# Swap by swap: a nanobody against a toxin-antitoxin repressor

The target is the cytotoxic translational repressor of a toxin-antitoxin stability system from Verrucomicrobiota.

Target sequence: MYQVNFSDQAMRALGKLPTLEQMEVVEAFSSLTPEDLLAGRSDLGSVRRAGHTYHRLRVGEFRIYFEAKEGSLMAHYVLHRHTFADFAFRSHLPFADDEERLEQEGGFWKYLDEPKP

Starting nanobody binder, numbered sequentially: ELQLVESGGGLVQAGGSLTVSCAASGRTSSIRHQAWSRQAPGKERELVAGIIKGGTTLYADTVKGRFTISRDNAKNTLYLQMNSLKPEDTAMYYCAARAPLADDPSRTEDYWGQGTQVTVSG

The two are predicted to dock like this:
């Protein structure tokens, strides 16, 4: 069982969701087990980058980008599938309207590594 | 079915404390998560605090350090302890729960109480 943490960016993104949708995302994320990350699930994806393993969890129309380390999870960002293009535009990334396209961009992963205001 | 009834609202002076309660009845064992939400006049309803089955809590930035959500499973009652109250905390406070449908657990339904008014003066 993991202890779960949210970055300032992830907390701000959650705060834009309707009340019970915020709780749905938190529940799905906090329910992940080490077995889930090892065995793989259709709602999980991962990429290894610069010695880190980054994960993506799908919760309905939301995507949570996170890391797992030593019994804890850190959610870096929460995106809605309808806002991928807007997110890519605001982050100065090539056009991406789904997670597969966005996750192919090295700049996206660099964005997750750095603190945001 | 699942019913939620809030109580404990009232008038309190700025800097004061108040506890609101949400009694749940009916299919309470099926509840996935619960939350307190609030709505001030002319504003949209916003999450104040939430709690999931595993006990993980979430607080809005505006209430962190002042409010505490808790649950008494024996009484099926959700609490919100509000300390250091400010006039901007004035709102109708609603209890919310999400639970799976009885005959289709792949689908969920949202339940809301009718609310309890909290008014902070001064």
């Amino acid at each position: 069982m993991y202890q779960v943490n949210f970055s300032d960016q992830a907390m701000r993104a959650l705060g834009k969701l309707p009340t019970l949708e915020q709780m749905e995302v938190v529940e799905a994320f906090s329910s992940l087990t080490p077995e889930d990350l090892l065995a793989g699930r259709s709602d999980l994806g991962s990429v290894r980058r610069a010695g880190h393993t980054y994960h993506r969890l799908r919760v309905g129309e939301f995507r949570i980008y996170f890391e797992a380390k030593e019994g804890s999870l850190m959610a870096h960002y929460v995106l809605h599938r309808h806002t991928f293009a807007d997110f890519a535009f605001r982050s100065h990334l090539p056009f991406a309207d789904d997670e597969e396209r966005l996750e192919q961009e090295g700049g996206f992963w660099k964005y997750l590594d750095e603190p945001k205001p | 079915e699942l019913q939620l009834v809030e109580s404990g609202g009232g008038l309190v002076q700025a800097g004061g404390s108040l506890t609101v309660s949400c009694a749940a009845s009916g299919r309470t064992s099926s509840i996935r998560h619960q939350a307190w939400s609030r709505q001030a006049p002319g504003k949209e309803r916003e999450l104040v605090a939430g709690i999931i089955k595993g006990g993980t809590t979430l607080y809005a930035d505006t209430v962190k350090g002042r409010f505490t959500i808790s649950r008494d499973n024996a009484k099926n009652t959700l609490y919100l302890q509000m300390n250091s109250l400010k006039p901007e905390d004035t709102a109708m406070y609603y209890c919310a729960a999400r639970a799976p449908l009885a005959d289709d657990p792949s689908r969920t339904e949202d339940y809301w109480g009718q609310g309890t008014q909290v008014t902070v003066s001064g």

All structures and binding outcomes here are computed predictions, not measurements.

## H33R + G50A + I52V

Problem: In the binder's CDR1, H33 touches target M23 and E24 and hydrogen-bonds to E27. In CDR2, G50 grazes target M23 and I52 rests against E27. What does H33R + G50A + I52V do?

Solution: Predicted affinity falls sharply, and the start remains the running best. No reliable bound arrangement emerges, so contacts cannot show which swap is responsible.

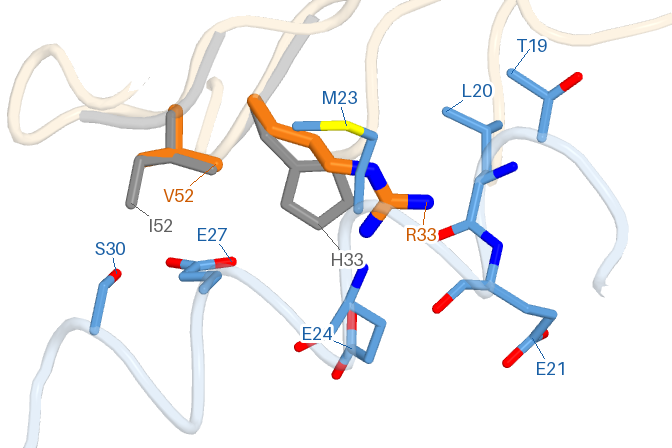
H33R and I52V overlaid on the earlier pose, with old side chains gray, new ones orange and target residues, including M23, E24 and E27, blue. Only one of the repeated predictions is pictured each time, with dashes for its possible hydrogen bonds; the text counts only contacts that most of the models share.

## Q34M + Y59F

Problem: Binder Q34 in CDR1 has no lasting target contact, and Y59 in CDR2 only brushes target M11. How does Q34M + Y59F fare?

Solution: It is a predicted gain and becomes the running best. M34 and F59 merely skim target M23 and M11, but binder S37 now nestles against target T19, and binder L58 against target L14. The benefit may be indirect, and neither swap can be singled out.

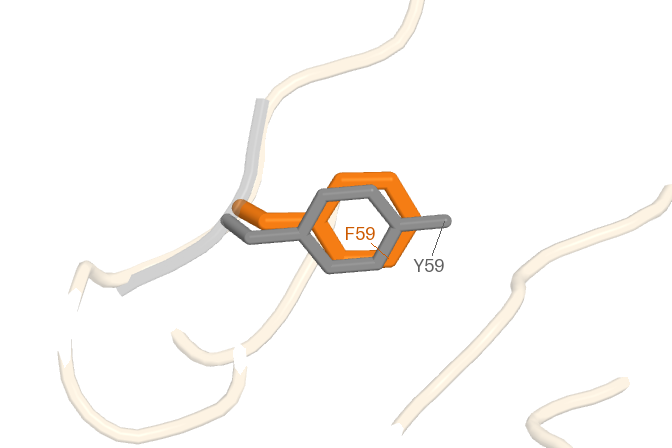
Y59F, with no target residue close enough to draw.

## I52T

Problem: Binder I52 lies against target E27. What follows from I52T?

Solution: Predicted affinity rises greatly, and the swap is kept. T52 touches target V26 and E27, binder K53 gains a backbone hydrogen bond to E27, and binder T56 meets target S30. Binder R32 and H33 give up some contacts with the target's glutamates. A smaller, polar side chain probably lets CDR2 settle against this acidic helix.

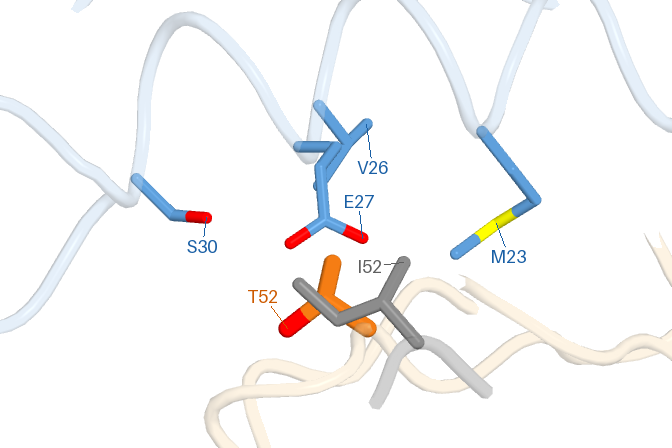
I52T beside target V26, E27 and S30.

## L58V

Problem: Binder L58 in CDR2 sits against target M11, M23 and V26. What does L58V change?

Solution: The swap is predicted to diminish binding and is dropped. V58 keeps target M23 and V26 but loses M11, while binder R98 adds a hydrogen bond to the target's L20 backbone. Valine seems too short to span this hydrophobic patch.

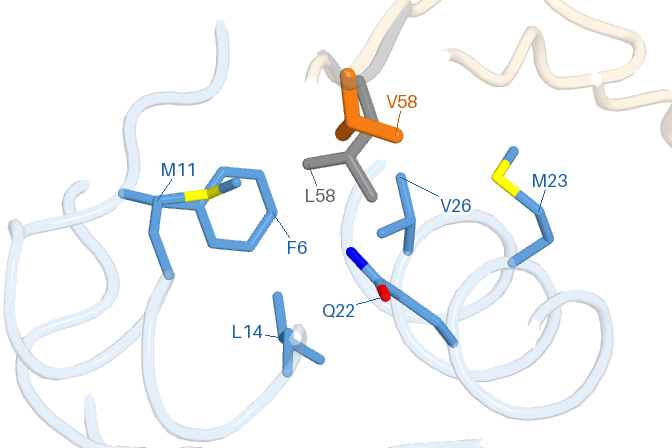
L58V among target M11, M23 and V26.

## S29D + F59Y

Problem: Binder S29 in CDR1 makes no steady contact, and F59 brushes target M11. What comes of S29D + F59Y?

Solution: Predicted affinity is about unchanged, so the running best stays. D29 finds no partner, and Y59 still only brushes target M11. The added charge and hydroxyl probably lie too far out to matter.

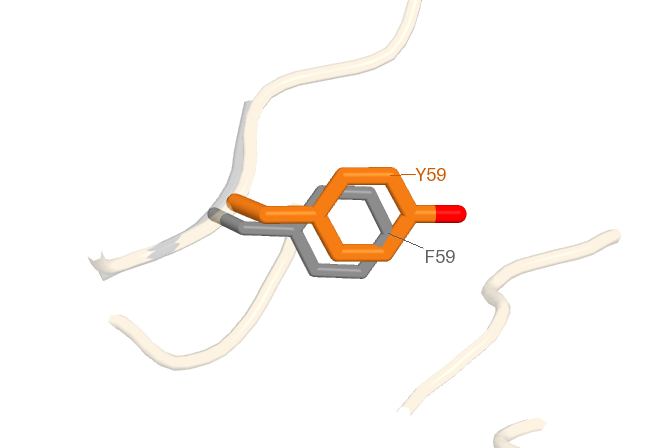
F59Y, with no target residue within drawing range.

## T52R + L58R + R98I

Problem: Binder T52 touches target V26 and E27, and L58 covers target M11, M23 and V26. In CDR3, R98 lies on target L20 and forms salt bridges with E21 and E24. What does T52R + L58R + R98I do?

Solution: It brings a large predicted loss and is discarded. The complex cannot be modelled confidently. Crowding at 52, charge on a hydrophobic patch at 58 and removal of the salt bridges could each contribute.

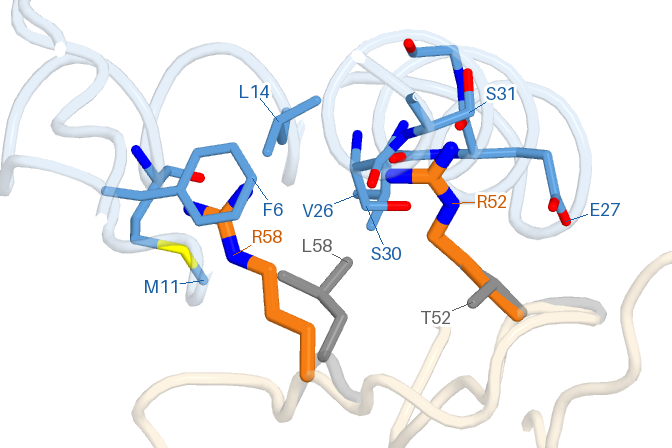
L58R and T52R overlaid on the earlier pose, near target M11, V26 and E27.

## T52V + R98G

Problem: Binder T52 meets target V26 and E27, while R98 engages target L20, E21 and E24. How does T52V + R98G compare?

Solution: Predicted affinity falls, and neither swap is kept. V52 retains threonine's partners, but G98 hardly reaches target L20 and cannot form salt bridges. Binder K53 loses its bond to target E27, and L58 its contact with target M23. Binder D110 now sits near target E24, suggesting a repulsion that arginine had offset.

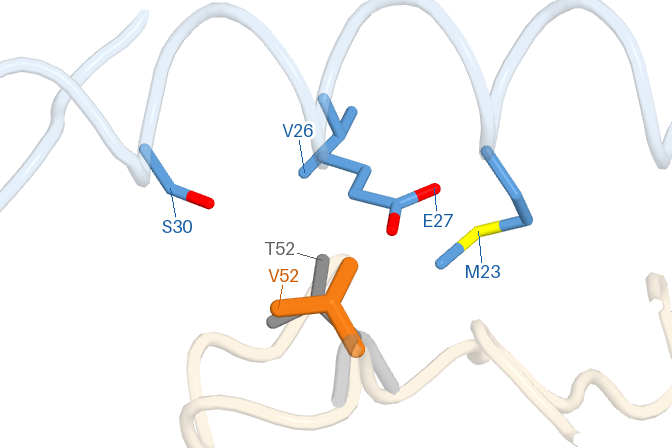
T52V beside target V26 and E27.

## I51E

Problem: Binder I51 in CDR2 makes only glancing contact with target M23. What is the effect of I51E?

Solution: The variant is a predicted loss and is set aside. E51 remains marginal to the interface, while binder A35 and L58 gain contacts with target M23 and L14, respectively. These contacts do not explain the result; the charge may disturb the nanobody's own packing.

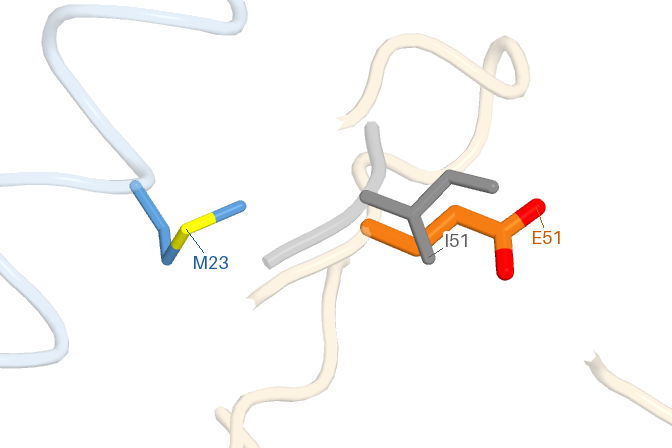
I51E near target M23.

## T52Y

Problem: Binder T52 rests on target V26 and E27. What happens with T52Y alone?

Solution: Predicted affinity falls steeply, so threonine stays. Y52 touches target M23 and E27 and hydrogen-bonds to the M23 backbone. However, binder K53, H33 and L47 lose contacts with target E27, E24 and M23, respectively. The bulky ring apparently makes its own contacts at its neighbours' expense.

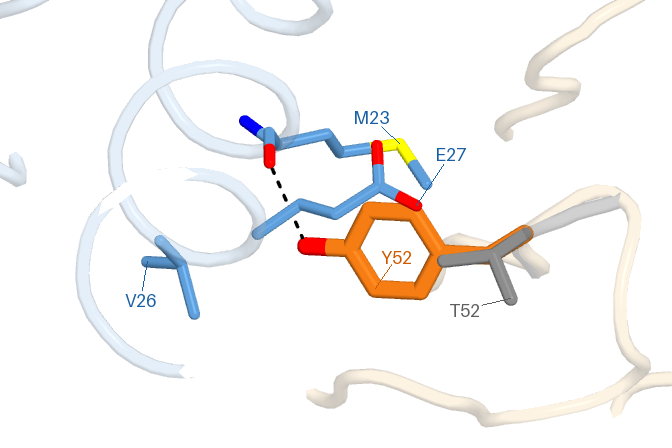
T52Y near target M23, V26 and E27, with the old binder overlaid on the new pose.

## G50Y + K53R

Problem: Binder G50 grazes target M23, and K53 makes a backbone hydrogen bond to target E27. Where does G50Y + K53R lead?

Solution: The pair is predicted to diminish binding greatly and is dropped. No dependable pose is found. Tyrosine may not fit where glycine sat, though K53R could share the blame.

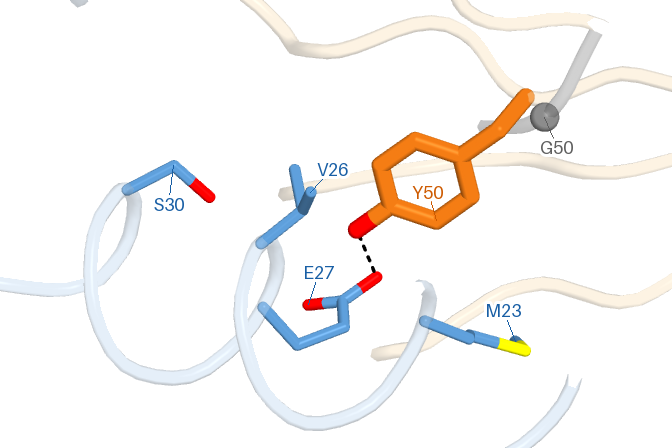
G50Y with target M23, V26 and E27.

## T52Y + R98I

Problem: Binder T52 contacts target V26 and E27, and R98 reaches across target L20 to E21 and E24. What about T52Y + R98I?

Solution: The predicted loss is large, and the running best stands. The binder has no convincing placement. T52Y is damaging alone, and isoleucine cannot replace arginine's charge pairing.

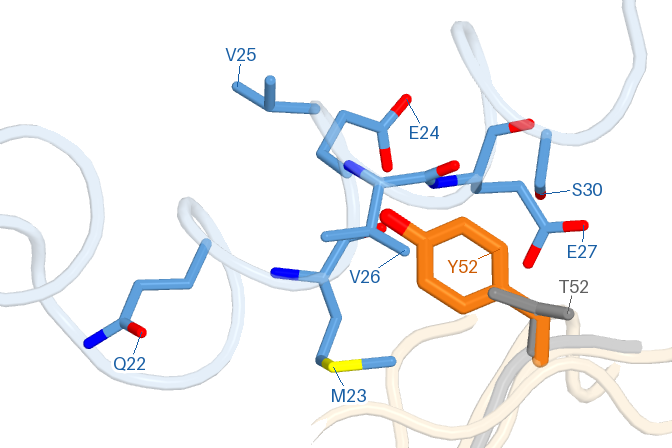
T52Y overlaid on the earlier pose, beside target M23, V26 and E27.

## F59I + R98Y + D110S

Problem: Binder F59 skims target M11. In CDR3, R98 and D110 both touch target L20, and R98 pairs with target E21 and E24. How does F59I + R98Y + D110S fare?

Solution: Predicted affinity falls far, and the variant is rejected. Its pose is too uncertain to read. The missing salt bridges are a plausible cause, but the swaps cannot be separated.

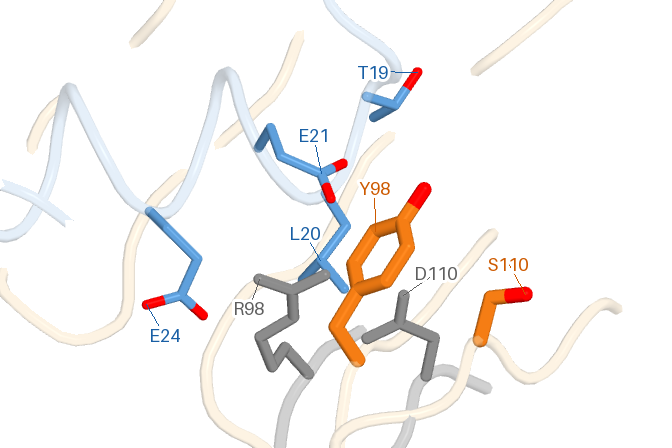
R98Y and D110S near target L20, E21 and E24.

## H33S + P100A

Problem: Binder H33 touches target M23 and E24 and hydrogen-bonds to E27, while P100 in CDR3 has no regular partner. What does H33S + P100A do?

Solution: Predicted affinity holds about level, and neither swap is adopted. S33 scarcely reaches target M23 and E27. Binder L58 gains target L14, and R98 hydrogen-bonds to the target's L20 backbone, which may compensate for the missing ring.

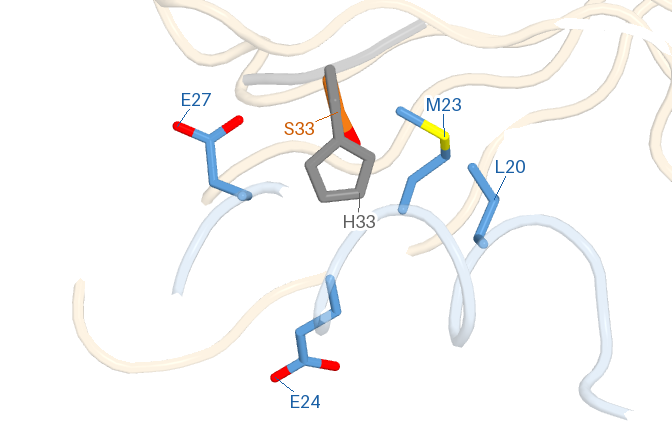
H33S facing target M23, E24 and E27.

## A97F + R98Y

Problem: In the binder's CDR3, A97 grazes target L20, and R98 contacts target L20, E21 and E24. What results from A97F + R98Y?

Solution: This is a predicted loss, and the pair is dropped. F97 has no stable contact, while Y98 lies on target T19 and L20 without salt bridges. Binder S37 lets go of target T19, and H33 moves its hydrogen bond from target E27 to E24. Aromatic packing seems a poor substitute for positive charge here.

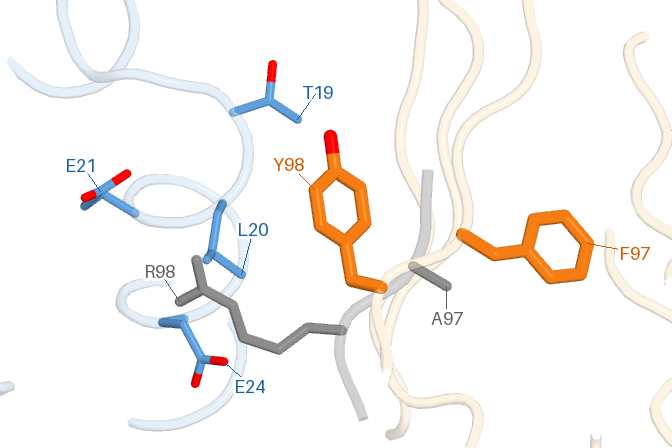
R98Y and A97F near target T19, L20, E21 and E24.

## R32E + G50N + A97R

Problem: Binder R32 in CDR1 forms a salt bridge with target E24, while binder G50 and A97 lightly touch target M23 and L20. What does R32E + G50N + A97R bring?

Solution: Predicted affinity falls heavily, leaving the running best in place. E32 loses the bridge, and N50 and R97 make only faint contacts. The binder shifts, taking its S37 and L47 out of their packing with target T19 and M23. Negative charge facing an acidic helix and added bulk may both contribute.

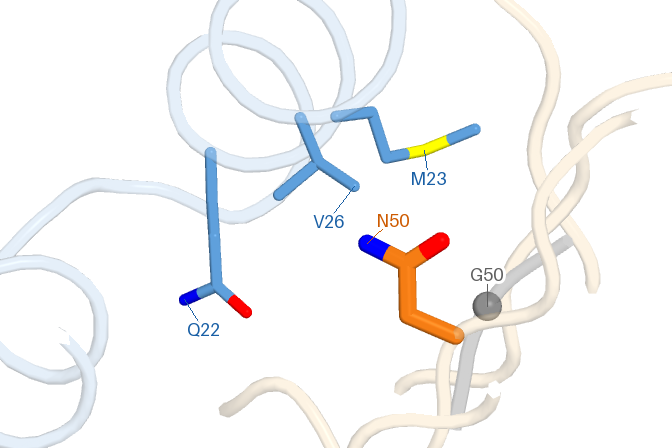
G50N beside target Q22, M23 and V26.

## H33L

Problem: Binder H33 lies against target M23 and E24, with a hydrogen bond to E27. What is the result of H33L?

Solution: There is little change in predicted affinity, so histidine stays. L33 presses against the same residues without the hydrogen bond, and binder R98 adds packing against target E24. Nonpolar contact can apparently stand in for that bond.

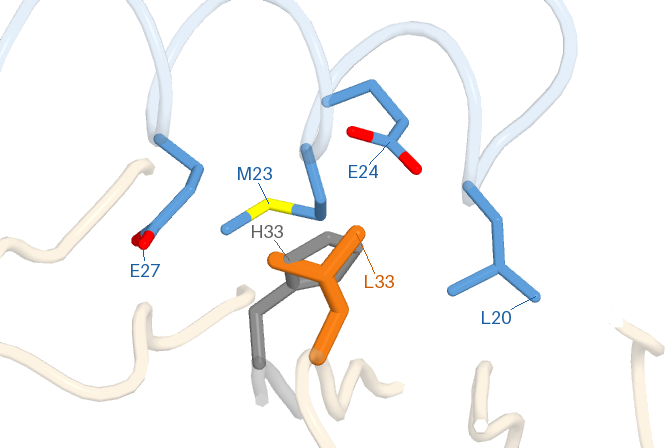
H33L facing target M23, E24 and E27.

## H33F + L58Y + E109R

Problem: Binder H33 contacts target M23, E24 and E27, and L58 covers target M11, M23 and V26. E109 in CDR3 has no steady partner. How does H33F + L58Y + E109R compare?

Solution: It is predicted to boost binding and becomes the running best. F33 spans target L20, M23, E24 and E27, Y58 reaches target F6, L14 and V26, and R109 stays unpaired. Binder R32 regains its salt bridge to target E27, and framework D61 and W112 add contacts with target M11 and L20. Binder T52 loses target V26, and K53 its bond to target E27. The rings probably cover the hydrophobic surface more fully, though no swap is isolated.

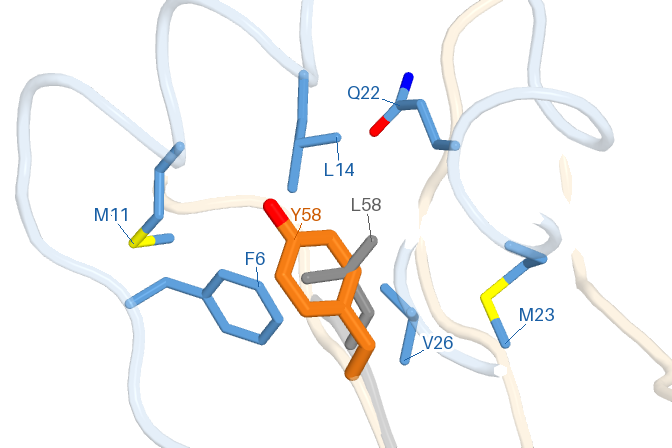
L58Y among target F6, L14 and V26.

## F33H + R109E

Problem: Binder F33 lies across target L20, M23, E24 and E27, while binder R109 has no lasting contact. What happens when F33H + R109E restores the earlier residues, leaving Y58?

Solution: Predicted affinity falls sharply, and the reversal is dropped. H33 touches only target M23 and V26, and E109 has no partner. Y58 therefore seems to depend on F33, R109 or both. The contacts point toward F33, but a longer-range charge effect remains possible.

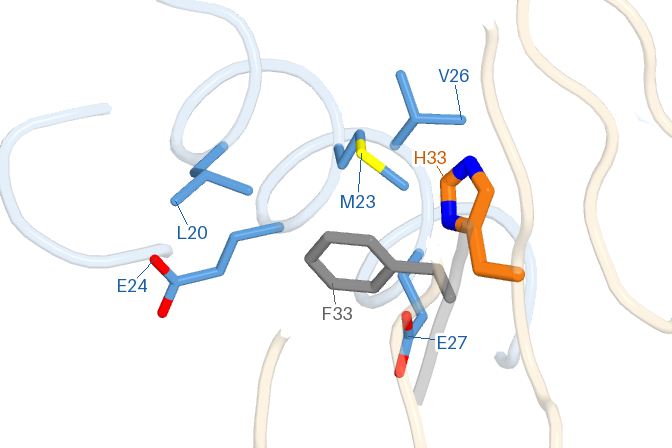
F33H with target L20, M23, E24, V26 and E27.

## The resulting design

The overall best carries H33F + Q34M + I52T + L58Y + Y59F + E109R. It is a large predicted gain over the start, with a confidently modelled interface.

Final sequence: ELQLVESGGGLVQAGGSLTVSCAASGRTSSIRFMAWSRQAPGKERELVAGITKGGTTYFADTVKGRFTISRDNAKNTLYLQMNSLKPEDTAMYYCAARAPLADDPSRTRDYWGQGTQVTVSG

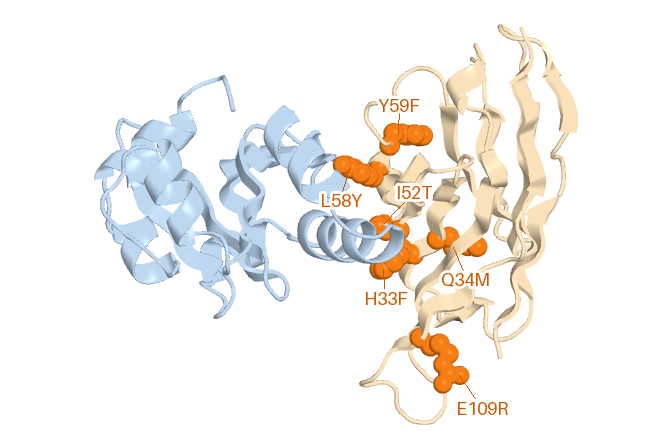
The final complex, with the target pale blue, the binder pale orange and side chains that differ from the start as orange spheres.

## What this target wants from a binder

The predictions favor a binder that covers the target helix from T19 to S30, matching its glutamates with positive charge and its hydrophobic residues with close packing. Binder R98 pairs with target E21 and E24, and binder R32 with target E24 and E27. Framework S37, L47 and W112 surround target T19, while binder A96, R98, D110 and W112 enclose target L20.

They also favor small, polar threonine at binder position 52, and phenylalanine at 33 together with tyrosine at 58, modelled alongside R109. With leucine at 58, position 33 tolerates serine or leucine, so these positions are best judged together.

The predictions argue against tyrosine at binder position 52, a shorter side chain at 58 and glutamate at 51. Every variant that replaces binder R98 or enlarges G50 is also a predicted loss, although those swaps always come with others.